Student: How does an antibody grip a surface that mixes acids, lysines and polar loops with a few greasy side chains? The target is a BlaI/MecI/CopY family transcriptional regulator from Clostridium thermarum.

Its sequence is: MSKYNISEAEWKVMECLWKNDSLTLKQISEELKDTKWSYTTIRTMVTRLMEKGAIGADKSSTSNFKYYALAPEKECKLEETRSFLKRVFGGSISTMVATLAKQETLSKEEVAELKKIIENMEGDQ

The starting antibody Fv is: VH: EVQLVESGGGLVQPGGSLRLSCAASGFTISDYLMHWVRQAPGKGLEWVAKINLKTGNTYYADSVKGRFTISADTSKNTAYLQMNSLRAEDTAVYYCSRSHRRRPGYPFDYWGQGTLVTVSS VL: DIQMTQSPSSLSASVGDRVTITCRASQDIDDDLAWYQQKPGKAPKLLIYSASTLQSGVPSRFSGSRSGTDFTLTISSLQPEDFATYYCQQRYKGSIYTFGQGTKVEIK

Folding the sequences together gives this model.
Amino acid sequence: MSKYNISEAEWKVMECLWKNDSLTLKQISEELKDTKWSYTTIRTMVTRLMEKGAIGADKSSTSNFKYYALAPEKECKLEETRSFLKRVFGGSISTMVATLAKQETLSKEEVAELKKIIENMEGDQ
Amino acid sequence: EVQLVESGGGLVQPGGSLRLSCAASGFTISDYLMHWVRQAPGKGLEWVAKINLKTGNTYYADSVKGRFTISADTSKNTAYLQMNSLRAEDTAVYYCSRSHRRRPGYPFDYWGQGTLVTVSS
Amino acid sequence: DIQMTQSPSSLSASVGDRVTITCRASQDIDDDLAWYQQKPGKAPKLLIYSASTLQSGVPSRFSGSRSGTDFTLTISSLQPEDFATYYCQQRYKGSIYTFGQGTKVEIK
Repeated sequence: MSKYNISEAEWKVMECLWKNDSLTLKQISEELKDTKWSYTTIRTMVTRLMEKGAIGADKSSTSNFKYYALAPEKECKLEETRSFLKRVFGGSISTMVATLAKQETLSKEEVAELKKIIENMEGDQ
Repeated sequence: EVQLVESGGGLVQPGGSLRLSCAASGFTISDYLMHWVRQAPGKGLEWVAKINLKTGNTYYADSVKGRFTISADTSKNTAYLQMNSLRAEDTAVYYCSRSHRRRPGYPFDYWGQGTLVTVSS
Repeated sequence: DIQMTQSPSSLSASVGDRVTITCRASQDIDDDLAWYQQKPGKAPKLLIYSASTLQSGVPSRFSGSRSGTDFTLTISSLQPEDFATYYCQQRYKGSIYTFGQGTKVEIK
């Protein structure tokens, strides 16, 4: 199912590397300061992501390695979305939308935007 | 010999579109980040967009986000900038440049000659 | 976003003068700063990267230094071909690059 098997915690590291083309471990720690994770925890997650092939490292003549995402952001988000839909809504987007509609969690603006997106998909056919 | 040659500039009306090309020779763009940097007449340099050919990820300055699209065709060793919804303030010389992902600070070591885009009625 | 404040915006100098141009970063950017020279009608040319490393083929009269978030480009003895506009540029982290406003060096 998931090609990279990225955990929820590891996902935060991936978001840093998708947003910021390349980062040192120090810079990843700066981006994730609000998590209160230790340097050691972040290093462990980076190591696991490298083992999974989700990130790479540039070993330059400097002593600092720079890490970059290898796992494509759009593919990873699509896989996560599909996994969530399958697990919680039986793979049904209409069931998810119906659940949100019953809870009045969609604003009029959000409904209009969704309708526009669906109309554009039909036009692209 | 490393060379970058921009083309596709010209006169265009506000709201119009234009596509710039950056043909690279002497190196393979797939190993680099490719950039567009612009300079309005008499003004400083403004970074516009980049594409990381290793990852396929694209990045844009806020001033152009949603209107410009950077892309590349590795089989032609060429980068592109699709510019839509052009405004007068987009008038500039557009430079193509490269940076190596492994050099500290990612300096722009080679630049093209630039191509002029004029957005005027 | 990291702001780069370059000063002065212009200066007038004579051949042989020592010229100093400064860029100040709004936060710590380590040594991730480059200097470029641009002559009228030409593309920019890389002079210095990593704050102080001279690019191959650049004359040794050019030097760069760092003190905290202050970065300096120095031309030890200005030559006629050095009349140009100079830009600093940073990419410490993130998706965007920031240039200083430029410093025009003119003949006095």

Tutor: It must repay the cost of stripping water from those polar groups by giving them new partners. All structures and binding outcomes here are computed, not measured. Each step is compared with the reference, the best design so far. Numbering is sequential along each chain; binder residues carry VH or VL, and the rest are the target's.

Student: VL Lys93, in CDR-L3, lies against Gln27 and forms salt bridges with Glu30 and Glu31. How would you characterise the impact of VL Lys93Leu on the bound state?

Tutor: It is predicted to be greatly destabilised. No reliable pose emerges, so new contacts are unknown. Leucine cannot pair with the glutamates, which probably matters in this starting design.

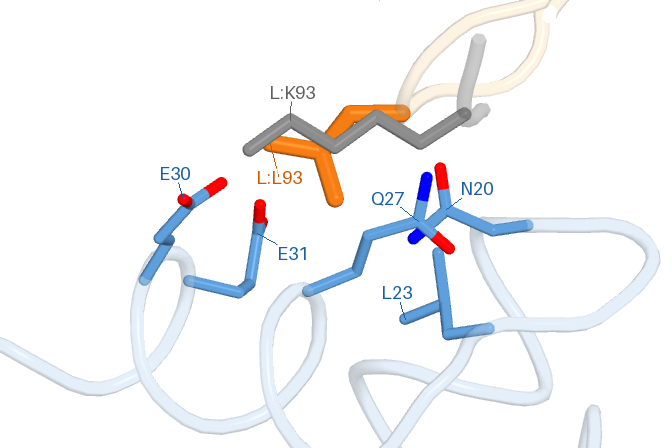
VL Lys93Leu near target Gln27, Glu30 and Glu31, with the old side chain gray, the new one orange and target residues blue. Each close-up shows one of several predicted models, with close polar atoms joined by dashes; the description keeps to bonds found in a majority of the models.

Student: Could VL Lys93Tyr, replacing that same salt-bridging lysine, boost binding?

Tutor: No, predicted binding falls, though less steeply, and the pose is again uncertain. Tyrosine can hydrogen bond, but perhaps not enough to replace the charge in this setting.

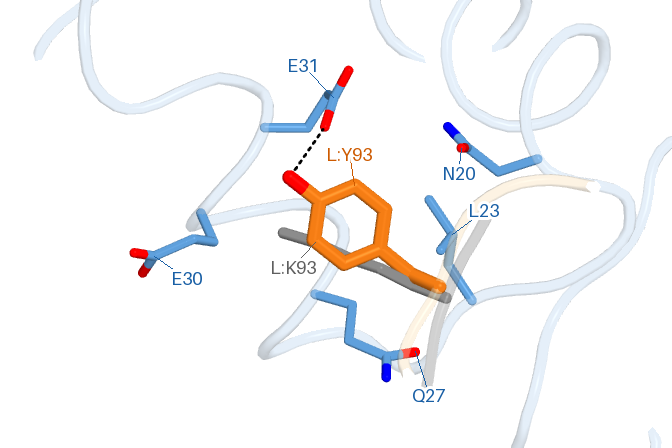
VL Lys93Tyr near target Leu23, Gln27, Glu30 and Glu31.

Student: In CDR-H2, VH Asn52 and VH Tyr59 both touch Asp21 and hydrogen bond to it. Would dropping the pair VH Asn52Gly and VH Tyr59Asn mean missing a better binder?

Tutor: No, drop it; predicted binding declines sharply, with no trustworthy pose. Shortening both side chains may leave Asp21 short of partners, but their effects cannot be separated.

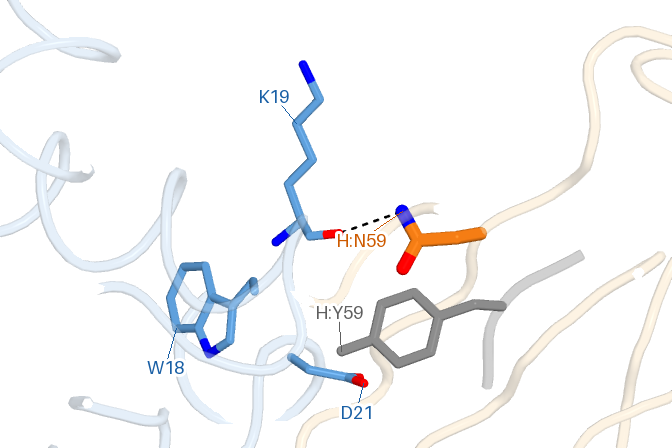
VH Tyr59Asn near target Trp18, Lys19 and Asp21.

Student: VH Phe108, in CDR-H3, has no consistent target contact. With VH Phe108Met, would binding suffer?

Tutor: No, it is predicted to improve, and this becomes the reference. Methionine makes no consistent contact either, but the pose shifts. VH Thr55 meets Ala69, and its backbone and VH Asn57 hydrogen bond to Glu73. VH Arg101 and VH Arg102 leave Asp58, and VH Tyr59 loses its bond to Asp21. The effect seems indirect, perhaps through repacking beneath the loop.

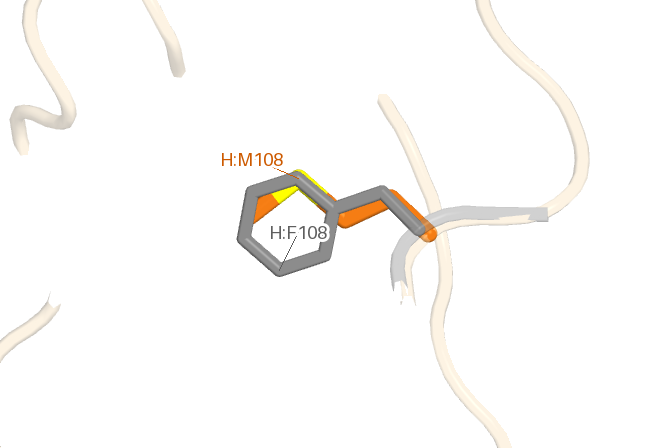
VH Phe108Met, with the old binder laid onto the new pose and no target residue close enough to draw.

Student: VH Gly105, in the same loop, only grazes Asp58 and Lys66. Say whether VH Gly105Ser raises binding.

Tutor: It does in the prediction, and serine is carried forward. It hydrogen bonds to Lys66, and VH Pro104 now rests against that lysine, although VH Thr55 loses its bond to Glu73. A small hydroxyl probably suits this polar spot.

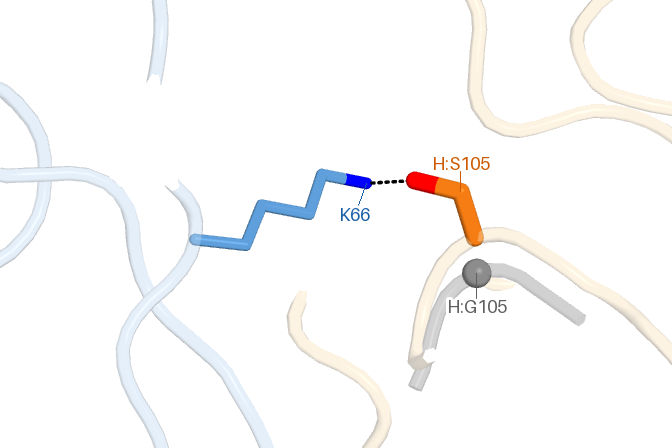
VH Gly105Ser beside target Lys66.

Student: VH Arg102 now lies against Tyr68. Should I prioritize VH Arg102Asp?

Tutor: No particular reason; predicted binding is about unchanged, so arginine stays. Aspartate also rests on Tyr68, suggesting that this contact cares little about charge.

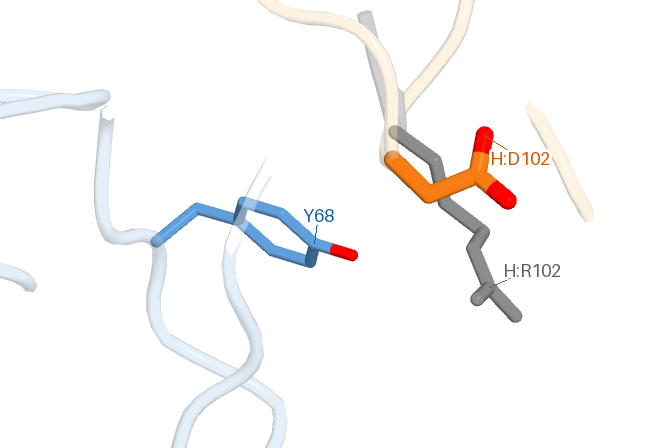
VH Arg102Asp beside target Tyr68.

Student: Back to VH Ser105 and its hydrogen bond to Lys66. What does VH Ser105Trp do to the bound state?

Tutor: It strongly destabilises it in the model. Tryptophan touches Asp58, Lys59 and Lys66, but the hydrogen bond goes, and VH Pro104 loses Asp58 and Lys66. The bulky ring probably pries its neighbour away.

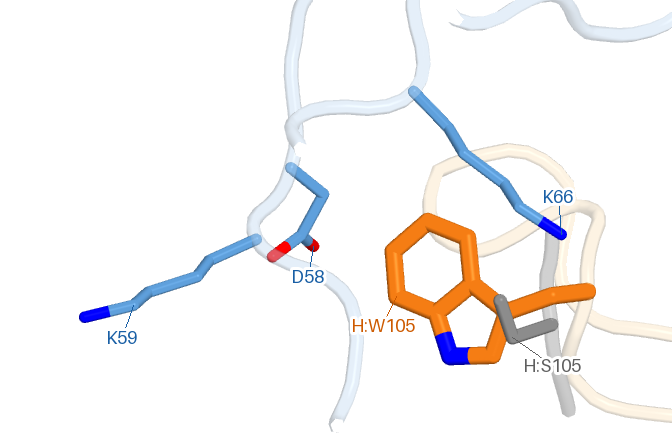
VH Ser105Trp near target Asp58, Lys59 and Lys66.

Student: VH Pro104 nestles against Ser22, Asp58, Lys66 and Tyr68. VL Lys93 now touches Leu23 and Gln27, pairs with Glu31, and makes backbone bonds with Asp21 and Ser22. Could VH Pro104Gly with VL Lys93Gly boost binding?

Tutor: No, it is expected to reduce binding greatly. VH Gly104 makes backbone hydrogen bonds to Ser60 and Lys66, VL Gly93 merely brushes the target, and VH Ser105 loses its bond to Lys66. Lost packing and floppier loops are plausible causes, though neither mutation is isolated.

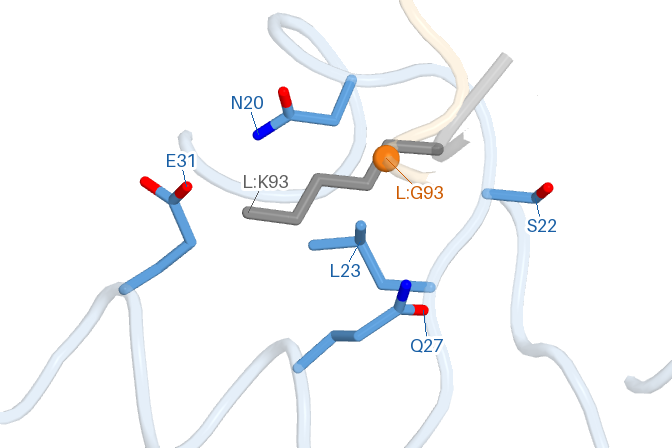
VL Lys93Gly near target Asn20, Ser22, Leu23, Gln27 and Glu31.

Student: VH Arg101 hardly reaches Tyr68 and Leu70, while VL Lys93 has the contacts just described. I'm tempted to drop VH Arg101Tyr with VL Lys93Tyr. Would I miss a better binder?

Tutor: Yes, keep it; it is predicted to bind better and becomes the reference. VH Tyr101 packs against Tyr68, and VL Tyr93 against Leu23 and Gln27. VH Tyr59 regains its bond to Asp21, VL Asp28 pairs with Lys26, and VH Ser105 trades Lys66 for a backbone bond to Asp58. VL Lys93Tyr alone hurt the starting design, so either the changed surroundings suit it or VH Tyr101 outweighs its cost.

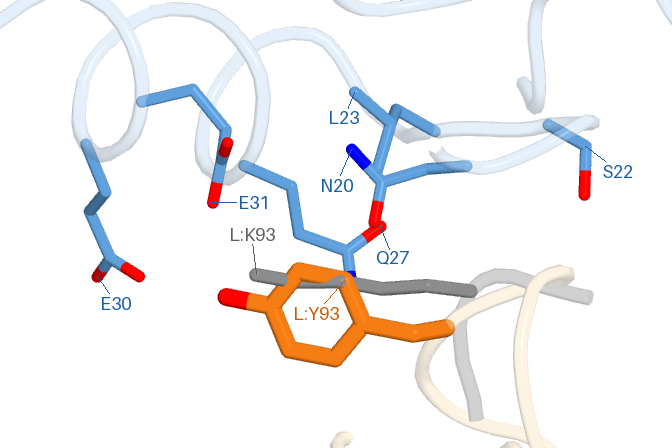
VL Lys93Tyr near target Leu23, Gln27, Glu30 and Glu31.

Student: VH Lys54, in CDR-H2, just skims Pro72. Would binding suffer with VH Lys54Gly?

Tutor: No, it is predicted to hold roughly steady, and the reference stands. Glycine skims Pro72 too, so the lysine side chain probably contributes little.

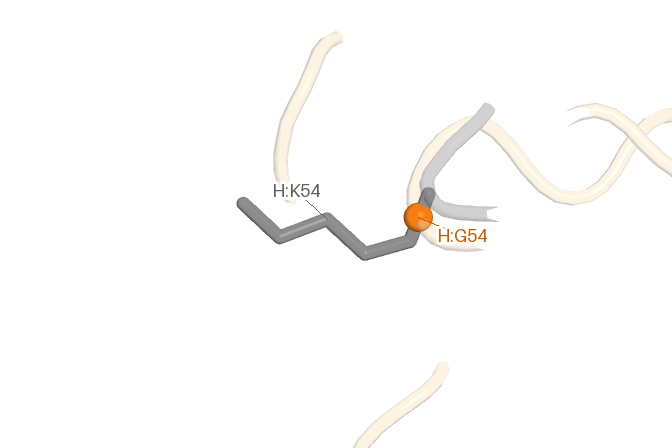
VH Lys54Gly, with no target residue close enough to draw.

Student: VL Gly94 hydrogen bonds backbone to backbone with Asn20 and Ser22. Say whether VL Gly94Asp raises binding.

Tutor: It doesn't; predicted binding drops steeply. Aspartate hydrogen bonds to Ser22 and the Asp21 backbone, but puts its negative charge beside that of Asp21. VH Asn57 and VH Tyr59 lose their bonds to the Trp18 backbone, and VH Asn57 also loses Glu73. Repulsion and crowding likely outweigh the new bonds.

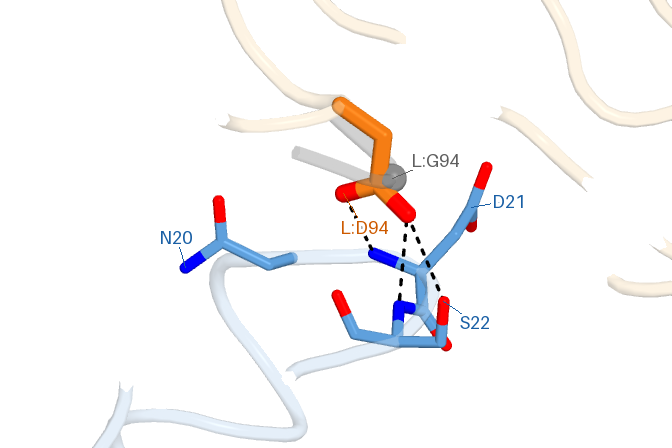
VL Gly94Asp near target Asn20, Asp21 and Ser22.

Student: VH Arg102 still rests on Tyr68. Should I prioritize VH Arg102Lys?

Tutor: There is little reason to; computed binding is about level, and arginine remains. Lysine touches Tyr68 as arginine and aspartate do, so this position seems tolerant.

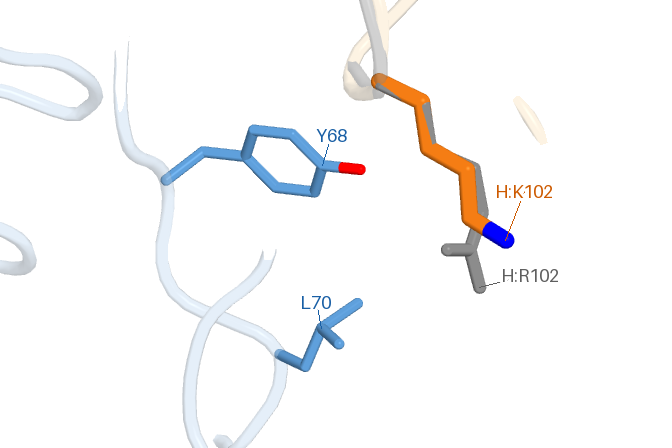
VH Arg102Lys near target Tyr68 and Leu70.

Student: VH Pro104 contacts Ser22, Asp58, Lys66 and Tyr68, and VL Tyr93 contacts Leu23 and Gln27. How do VH Pro104Asp and VL Tyr93Trp together affect the bound state?

Tutor: They are predicted to destabilise it severely. Tryptophan keeps the tyrosine's contacts and adds Glu31, but VH Asp104 gives up the proline's packing and sits near the like-charged Asp58. The VH Ser105 backbone bond to Asp58 and the VL Asp28 salt bridge to Lys26 disappear. Repulsion is a reasonable suspect, though tryptophan may share the blame.

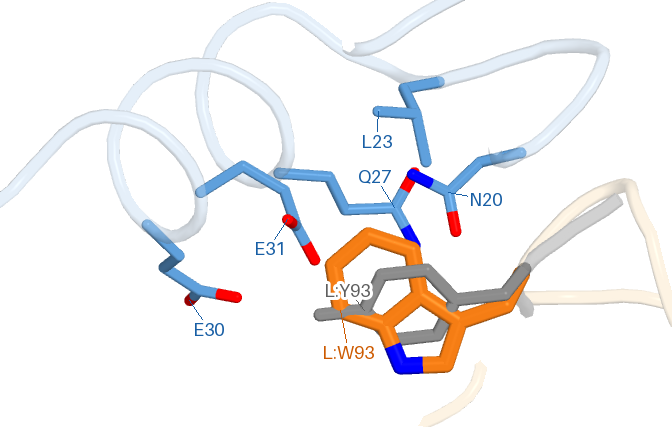
VL Tyr93Trp near target Leu23, Gln27, Glu30 and Glu31.

Student: VH Thr55 sits against Ala69. Could VH Thr55His boost binding?

Tutor: No, predicted binding falls. Histidine reaches Trp18 and Pro72 and hydrogen bonds to Asp21, but leaves Ala69. VH Tyr59 loses its bond to Asp21, and VL Ser95 a bond to Asn20. The larger ring may disturb the existing network more than it adds.

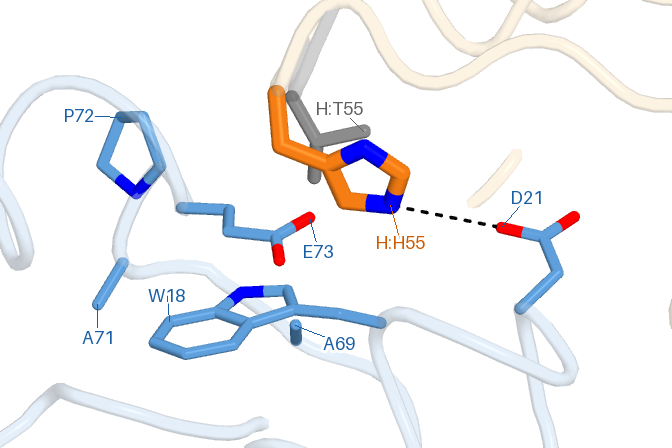
VH Thr55His near target Trp18, Asp21, Ala69, Pro72 and Glu73.

Student: Which design comes out best overall?

Tutor: The one carrying VH Phe108Met, VH Gly105Ser, VH Arg101Tyr and VL Lys93Tyr. It is predicted to bind far better than the start, with moderate confidence in its modelled interface.

Its sequence is: VH: EVQLVESGGGLVQPGGSLRLSCAASGFTISDYLMHWVRQAPGKGLEWVAKINLKTGNTYYADSVKGRFTISADTSKNTAYLQMNSLRAEDTAVYYCSRSHYRRPSYPMDYWGQGTLVTVSS VL: DIQMTQSPSSLSASVGDRVTITCRASQDIDDDLAWYQQKPGKAPKLLIYSASTLQSGVPSRFSGSRSGTDFTLTISSLQPEDFATYYCQQRYYGSIYTFGQGTKVEIK

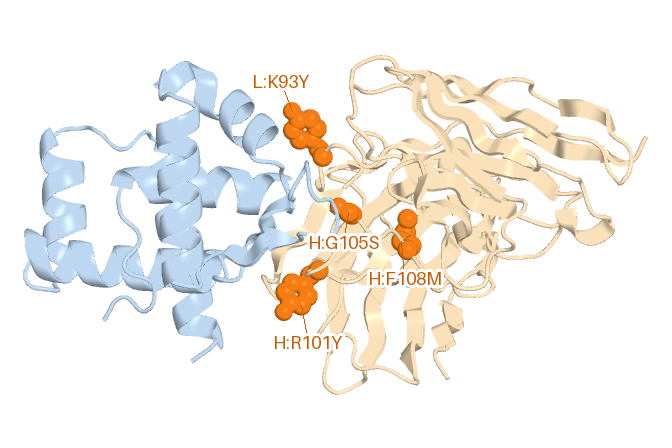
The whole final complex, with the target pale blue, the binder pale orange and side chains that differ from the start as orange spheres.

Student: So what does this target want from a binder?

Tutor: The predictions favor polar partners around its Asn20 to Ser22 loop: VH Lys50, VH Asn52 and VH Tyr59 at Asp21, with VL Gly94 and VL Ser95 bonding through their backbones. VH Asn57 ties in Trp18 and Glu73. VL Asp28 and VL Asp30 pair with Lys26, and VL Asp32 with Lys66, though no step mutates them.

Around Asp58, Lys66 and Tyr68, they favor compact VH Pro104 and small, polar VH Ser105, supported indirectly by VH Met108. Tyrosines at VH 101 and VL 93 are favored as a pair, covering Tyr68, Leu23 and Gln27. VH 54 and VH 102 look tolerant.

The predictions argue against acids beside Asp21 or Asp58, bulky rings at VH 105 or VH 55, and stripping away side chains that pack or hydrogen bond at the heart of the site.